User: The target is a YgiT-type zinc finger protein from Enterobacteriaceae: MKSVTKPCPICGEDALSFNQTNQLVNIKVKPPTIREVPSVVYVCDTHGWFSLSEQINRLVTSNDDPAAKQKLAVIVKERYVPEQDQPLALKPIESLA

The starting minibinder is: PEDYIMVTLNKFTGKVFISVVRNGVAEDFYLNSVKEAKKVFRKIALKQGFTEKEIDEIIKRIL

Predicted structure:
Amino acid sequence: MKSVTKPCPICGEDALSFNQTNQLVNIKVKPPTIREVPSVVYVCDTHGWFSLSEQINRLVTSNDDPAAKQKLAVIVKERYVPEQDQPLALKPIESLA
Amino acid sequence: PEDYIMVTLNKFTGKVFISVVRNGVAEDFYLNSVKEAKKVFRKIALKQGFTEKEIDEIIKRIL
């Protein structure tokens, strides 16, 4: 496993981070096509495991935008489940809307 | 809106997330293994009308 330490985009505390590629299979075409979505996973002691698309990661880390961070915090808290109740199968966050 | 099946393998835990999105509505599956994920993906894809060969090729590429 190749991981690095990065600030959690929500709270700024040290978090483990690694890259992951998500796969989207278009189901309206034959043969089906696959689109890849580069993503960044964070493992934060406070906010747990969550995954951001690369676009959303850049938005919440490079723009110093409190509203984007607040929306992310809401989404992450809505999805927080202790590990024993939900497997760590990460749903990517691709939109802050 | 785009219709798709999203598949994410957490290589750290071996767990898989699958989301079937149709007309903006998602049905999500949190699965404990690649083996389980292959079964669920195959069931969804067969219902969608994909052939076994198409399904096998996709699974080989993404799982």
């Amino acid at each position: 496993m190749k991981s690095v330490t990065k600030p959690c985009p929500i709270c700024g505390e040290d978090a483990l981070s690694f890259n992951q590629t998500n796969q989207l299979v278009n189901i309206k075409v034959k043969p089906p096509t696959i689109r890849e979505v580069p993503s960044v996973v964070y493992v934060c002691d406070t906010h747990g495991w969550f995954s951001l698309s690369e676009q959303i990661n850049r938005l919440v880390t490079s723009n110093d935008d409190p509203a984007a961070k607040q929306k992310l915090a809401v989404i992450v808290k809505e999805r927080y489940v202790p590990e024993q109740d939900q497997p760590l199968a990460l749903k990517p966050i691709e939109s802050l809307a | 809106p785009e219709d798709y099946i999203m598949v994410t393998l957490n290589k750290f835990t071996g767990k898989v997330f699958i989301s079937v999105v149709r007309n903006g509505v998602a049905e999500d599956f949190y699965l404990n293994s690649v083996k389980e994920a292959k079964k669920v993906f195959r069931k969804i894809a067969l219902k969608q009308g994909f052939t076994e060969k198409e399904i096998d090729e996709i699974i080989k590429r993404i799982l």

Where do they meet?

Expert: The binder's first strand pairs with the target backbone at Gln23, Val25 and Ile27. Its helices cover target Val25, Ile27, Pro32 and Ile34, while its sheet meets target Leu88 to Pro92. All structures and effects on binding here are computed, not measured.

User: The first step is N10D/F12A/E54H. Binder Asn10, on the first strand, hydrogen-bonds to the backbone of target Leu88, loop residue Phe12 touches target Met1, and Glu54, on the second helix, meets target Pro32. Is the combination harmful or helpful?

Expert: Helpful, by prediction, so it becomes the running best. Asp10 rests against target Leu88, Ala12 makes no lasting contact, and His54 shifts to target Pro31. This step alone cannot credit any one mutation.

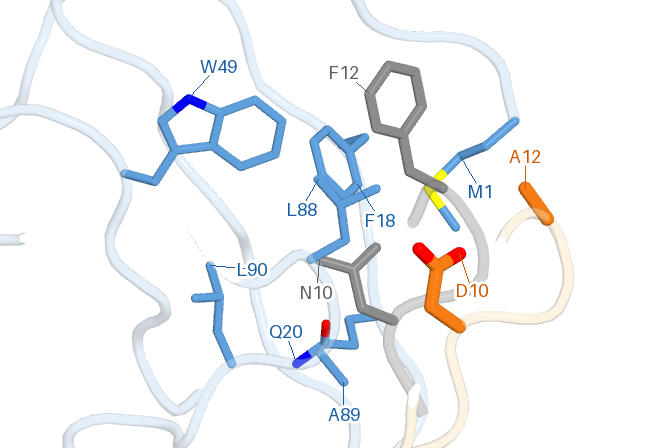
N10D and F12A near target Met1 and Leu88, with old side chains gray, new ones orange and target residues blue. These views use one predicted model apiece and draw its polar contacts as dashes; the discussion ignores those that don't recur across predictions.

User: Binder Phe50, in a loop, lies against target Ile27 and Pro32. Does F50M do anything to binding at all?

Expert: Not really, it is predicted to be neutral and is not kept. Methionine loses target Ile27 but holds Pro32, which binder His54 now also reaches. Another large hydrophobic side chain seems adequate.

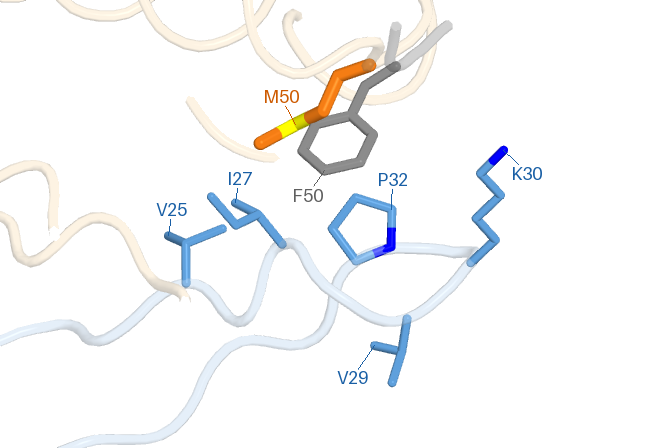
F50M beside target Ile27 and Pro32.

User: On the first strand, binder Tyr4 touches target Leu24 and hydrogen-bonds to target Glu94. Does Y4L favour binding or disfavour it?

Expert: Disfavours it in the model, so tyrosine stays. Leucine keeps the Leu24 contact but cannot make the hydrogen bond, and binder Phe41 leaves target Val25. Hydrophobicity alone is probably insufficient here.

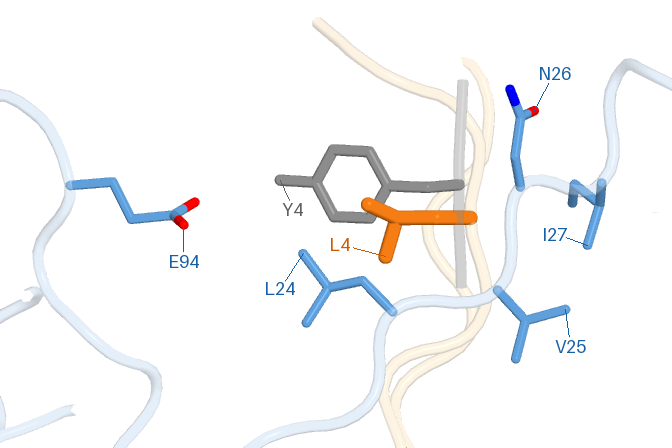
Y4L with target Leu24 and Glu94.

User: Binder Phe17, on the second strand, contacts target Ala89 and Lys91. In the binder's helices, Gln48 touches target Ile27 and hydrogen-bonds to its backbone, and Ile62 meets target Gln23 and Ile34. Would F17I/Q48R/I62V bind any differently from the running best?

Expert: Yes, more weakly, by prediction, and it is dropped. Ile17 adds target Leu90 and Val62 keeps both partners, but Arg48 touches Ile27 without the hydrogen bond, and binder Phe41 loses target Val25. Any of the mutations could be responsible.

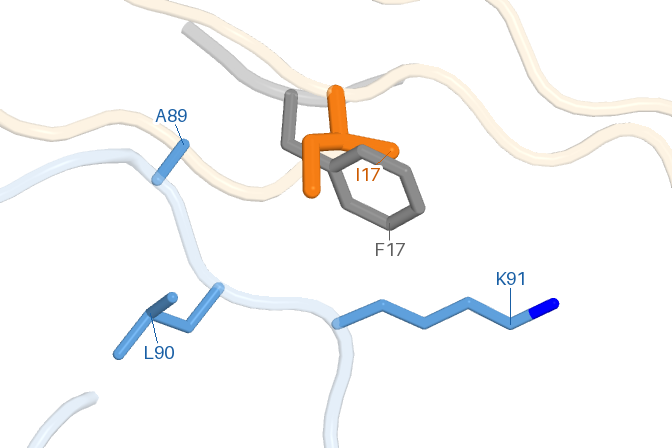
F17I against target Ala89, Leu90 and Lys91.

User: Binder Arg61, on the second helix, leans on target Ile34. Is R61E harmful or helpful?

Expert: Neither, as modelled, so arginine stays. Glutamate also touches Ile34, suggesting that this contact uses the side chain's carbon stem rather than its charge.

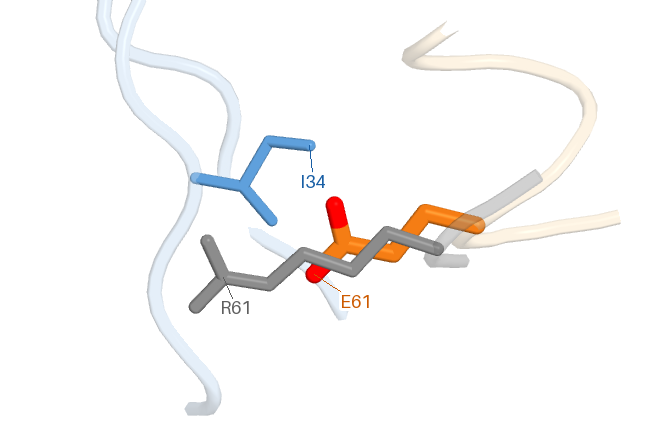
R61E next to target Ile34.

User: Binder Ser19, on the second strand, and Asn32, in a loop, have no stable target contact, while Gln48 bonds to target Ile27. Does S19A/N32D/Q48N do anything to binding at all?

Expert: Not really, the computed effect is neutral and the running best stands. Ala19 and Asp32 remain unengaged, and the shorter Asn48 only grazes target Ile27 and Lys30. Binder Asp28 also loses its salt bridge to target Lys91, so neither that bridge nor the Gln48 hydrogen bond looks essential.

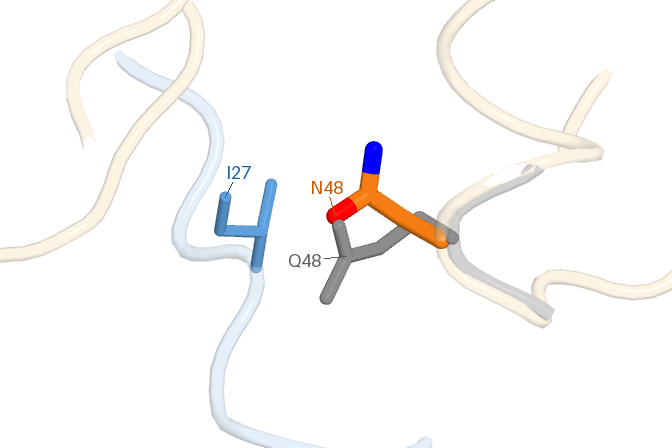
Q48N near target Ile27, with the old binder laid onto the new pose.

User: In the binder's sheet, Lys15 brushes target Ala89, Ala26 brushes target Lys91, and Phe17 rests on both. Does K15S/F17H/A26G favour binding or disfavour it?

Expert: Disfavours it heavily, the prediction says, and it is discarded. Ser15 and Gly26 lose contact, and His17 holds only Ala89. Reduced hydrophobic cover and a flexible glycine within a strand are plausible causes, but cannot be separated.

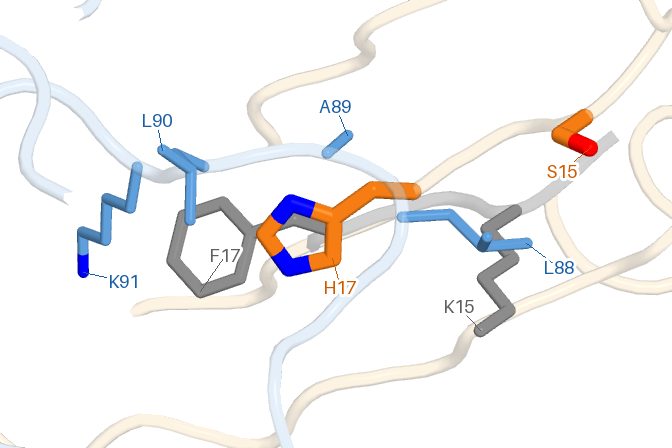
F17H and K15S facing target Leu88 to Lys91.

User: Binder Thr13, in a loop, touches target Leu88 in the starting design but has no firm partner in the running best. Would T13S bind any differently?

Expert: No, essentially no differently in the model, so threonine remains. Serine finds no partner either, which may be why the missing methyl group matters little.

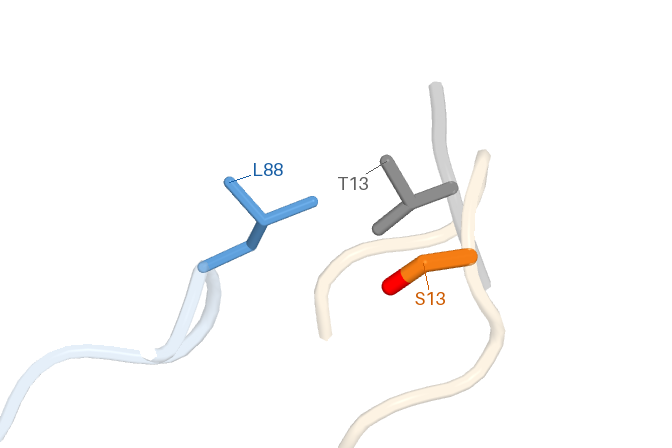
T13S near target Leu88.

User: Binder Arg22, on the second strand, just reaches target Ile27. Is R22K harmful or helpful?

Expert: Neither, by prediction, and arginine is retained. Lysine sits more fully against Ile27, but one long, positive side chain apparently serves as well as the other.

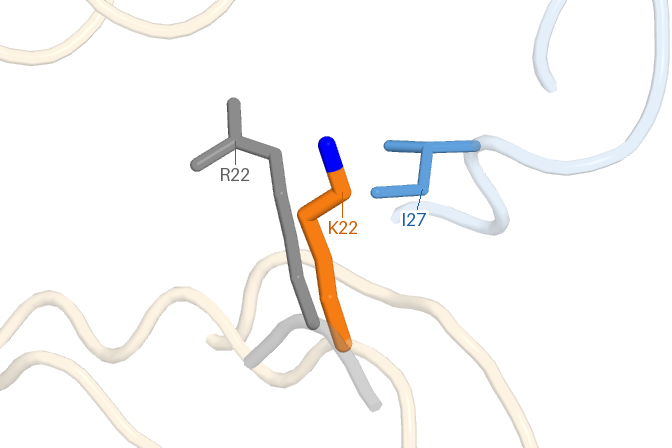
R22K beside target Ile27.

User: Binder His54 touches target Pro31. Does the reversion H54E do anything to binding at all?

Expert: Yes, it strengthens predicted binding and joins the running best. Glu54 returns to target Pro32, and binder Thr8 gains a hydrogen bond to the backbone of target Leu90. The first step's gain therefore probably comes from its other mutations.

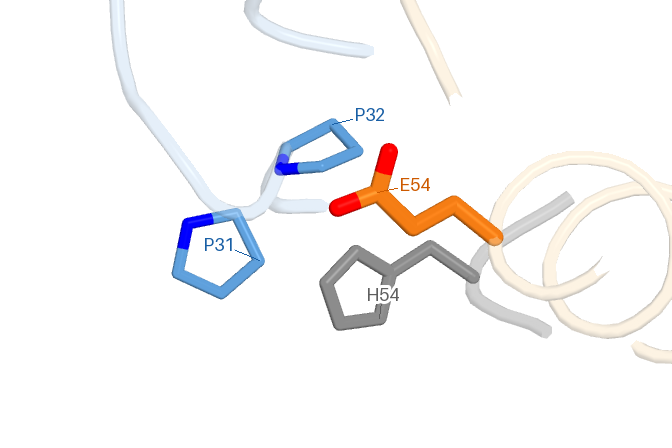
H54E with target Pro31 and Pro32.

User: Binder Arg22 still only skims target Ile27. Does R22Q favour binding or disfavour it?

Expert: Disfavours it, as computed, so it is dropped. Glutamine settles against Ile27, but binder Thr8 loses its new bond and binder Tyr30 leaves target Pro87. Since lysine is tolerated, positive charge may matter more here than closer contact.

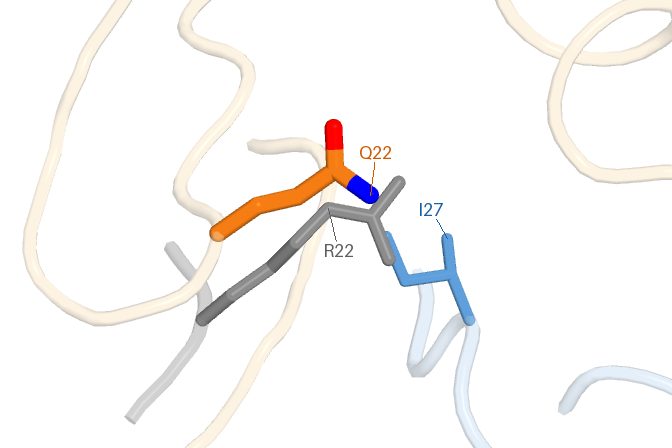
R22Q beside target Ile27.

User: Binder Asp10 now makes only slight contact with target Leu90. Would the reversion D10N bind any differently from the running best?

Expert: Yes, far more weakly in the prediction, and it is not adopted. Asparagine only grazes target Gln20, Trp49, Leu88 and Leu90. Binder Thr8 loses its bond to Leu90, although binder Lys15 gains a salt bridge to target Asp85. This suggests N10D matters in the first step, but the contacts hardly explain so large a drop.

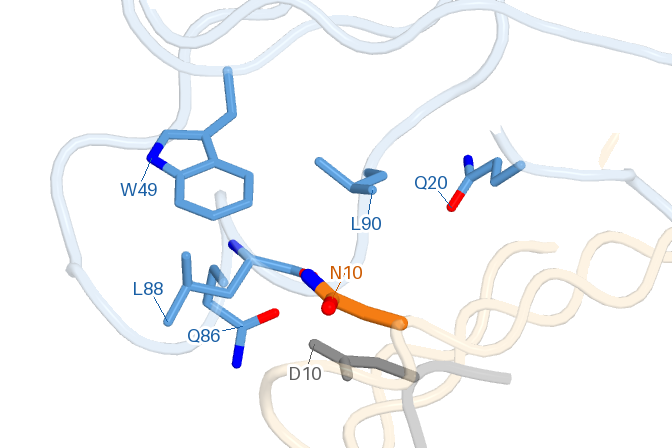
D10N among target Gln20, Trp49, Leu88 and Leu90.

User: In this running best, binder Tyr4 lies against target Leu24. Is Y4F harmful or helpful?

Expert: Harmful, as modelled, so tyrosine stays. Phenylalanine keeps Leu24, but binder Asp3 loses its backbone bond to target Ile27, and binder Met6 and Thr8 leave target Pro92 and Gln20, respectively. Both replacements tried lack the hydroxyl, which hints that it matters, though its bond to target Glu94 is not always present.

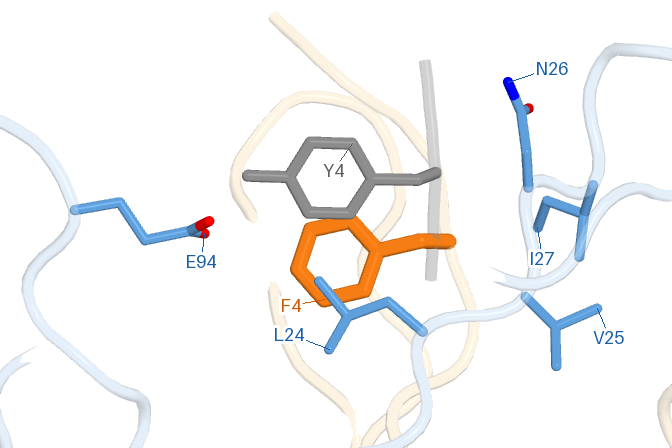
Y4F with target Leu24 and Glu94.

User: Binder Met6, on the first strand, contacts target Asn22 and Pro92. Does M6T favour binding or disfavour it?

Expert: Disfavours it greatly, by prediction, and methionine is kept. Threonine touches only target Leu24. Binder Thr8 separates from target Leu90, and binder Glu2 loses its salt bridge to target Arg35. Methionine's length probably lets it span two target segments that threonine cannot.

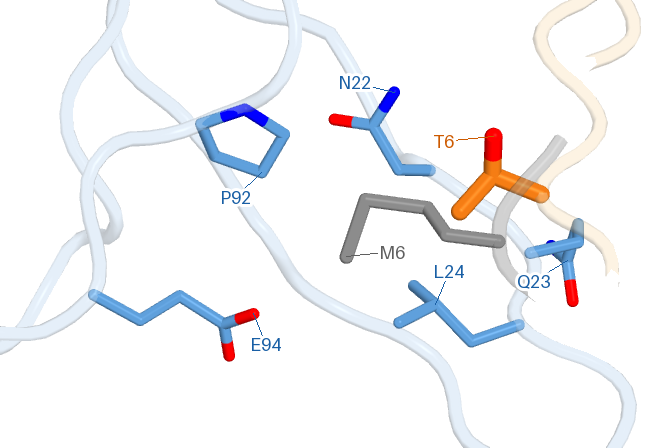
M6T near target Asn22, Leu24 and Pro92.

User: Binder Tyr30, on the third strand, covers target Pro87 and Leu88. Does Y30E do anything to binding at all?

Expert: Yes, it weakens computed binding and is set aside. Glutamate keeps only Leu88, while binder Thr8 loses target Leu90 and binder Met6 shifts off target Pro92. An aromatic ring likely suits this nonpolar patch better than a charge.

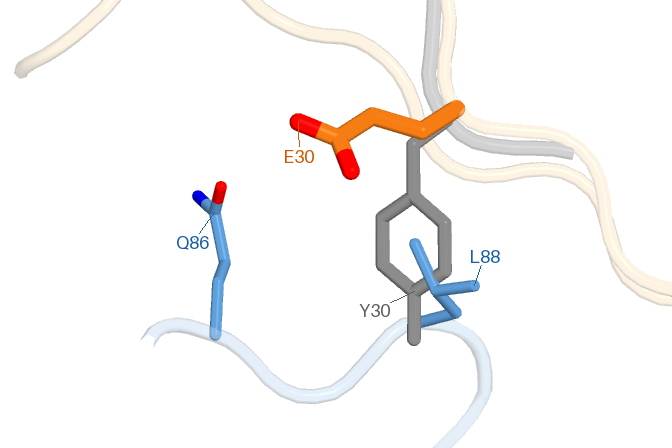
Y30E near target Gln86 and Leu88, with the old binder laid onto the new pose.

User: Back at binder Asp10, with its faint contact to target Leu90, would D10R bind any differently?

Expert: Yes, more strongly, the model predicts, making it the running best. Arginine hydrogen-bonds to target Gln20 and lies along Leu90. Aspartate beats asparagine and arginine beats aspartate, so no simple trend in charge fits. Arginine's reach is a likelier source of this gain.

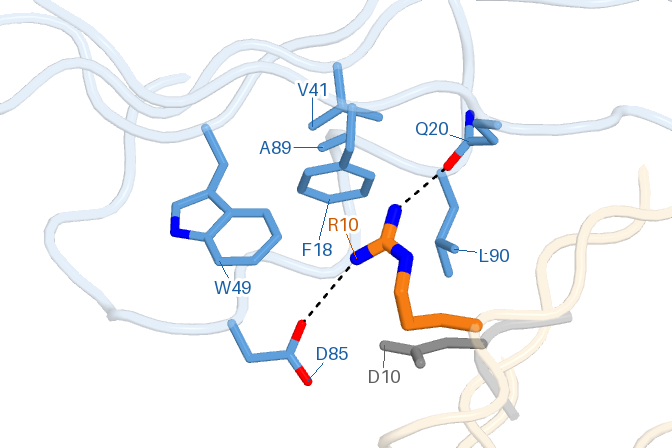
D10R among target Gln20, Trp49, Asp85 and Leu90.

User: Binder Lys15, on the second strand, now rests on target Pro87. Is K15L harmful or helpful?

Expert: Helpful, by prediction, and it is carried forward. Leucine keeps Pro87, and binder Arg10 gains a hydrogen bond to the backbone of target Gln86. A nonpolar side chain probably suits the proline ring, and may ease repulsion with Arg10.

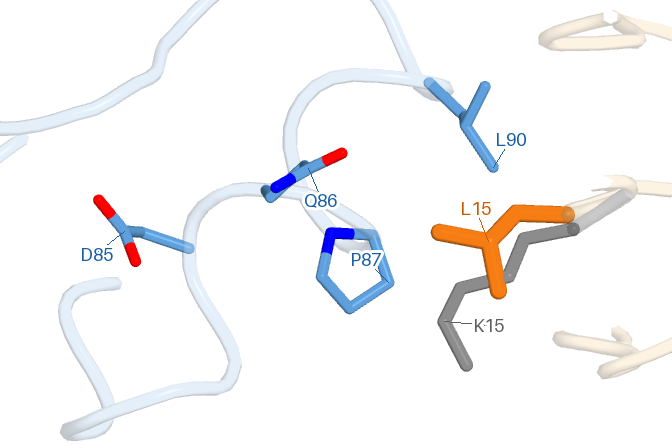
K15L beside target Gln86 and Pro87.

User: Binder Ala12 has no lasting contact, Leu15 meets target Pro87, and Ile58, on the second helix, sits among target Val25, Pro32 and Ile34. Does A12P/L15M/I58T do anything to binding at all?

Expert: Yes, it sharply weakens predicted binding and is rejected. Pro12 stays unengaged, Met15 only brushes target Leu88, and Thr58 loses Pro32. The bonds from binder Asp3 to target Ile27 and binder Arg10 to target Gln86 also go. Polar threonine may fit that hydrophobic patch poorly, but its share is not isolated.

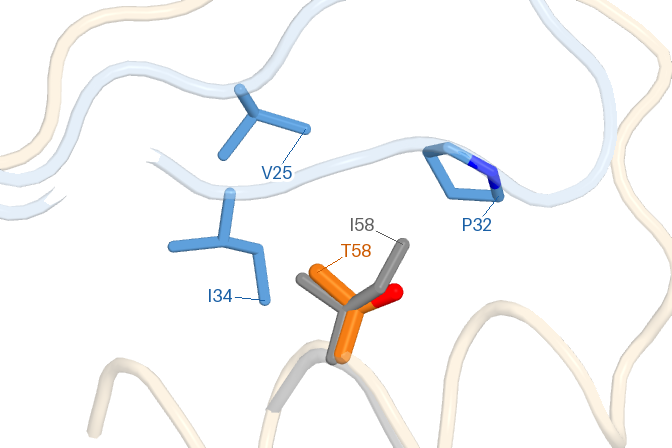
I58T against target Val25, Pro32 and Ile34, with the old binder laid onto the new pose.

User: Which design is best overall?

Expert: The one carrying N10R/F12A/K15L, predicted to bind far better than the start, with a confidently modelled interface: PEDYIMVTLRKATGLVFISVVRNGVAEDFYLNSVKEAKKVFRKIALKQGFTEKEIDEIIKRIL

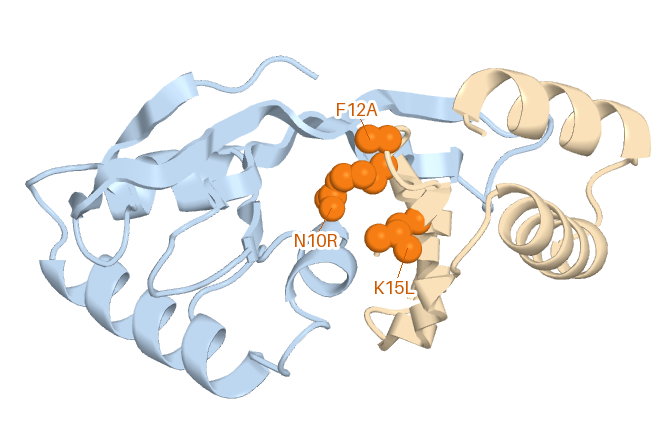
The final complex, with the target pale blue, the binder pale orange and side chains that differ from the start as orange spheres.

User: What does this target want from a binder?

Expert: The predictions favour a strand whose positions 3, 5 and 7 pair with the backbone of target Ile27, Val25 and Gln23. On that strand they favour tyrosine at 4, a long methionine at 6, Thr8 bonding to target Asn22 and Leu90, and arginine at 10 reaching target Gln20 and Gln86.

They also favour hydrophobic cover on both sides: binder Leu15, Phe17 and Tyr30 over target Pro87 to Lys91, and binder Phe50, Ile58 and Ile62 over target Val25, Ile27, Pro32 and Ile34. On the binder, glutamate beats histidine at 54 and a positive residue suits 22, while methionine at 50, serine at 13 and glutamate at 61 are tolerated.

They argue against losing the hydroxyl at binder position 4, threonine at 6, asparagine at 10, glutamine at 22 and glutamate at 30. Smaller or more polar residues at 17 and 58 also look risky, though that evidence comes only from combined mutations.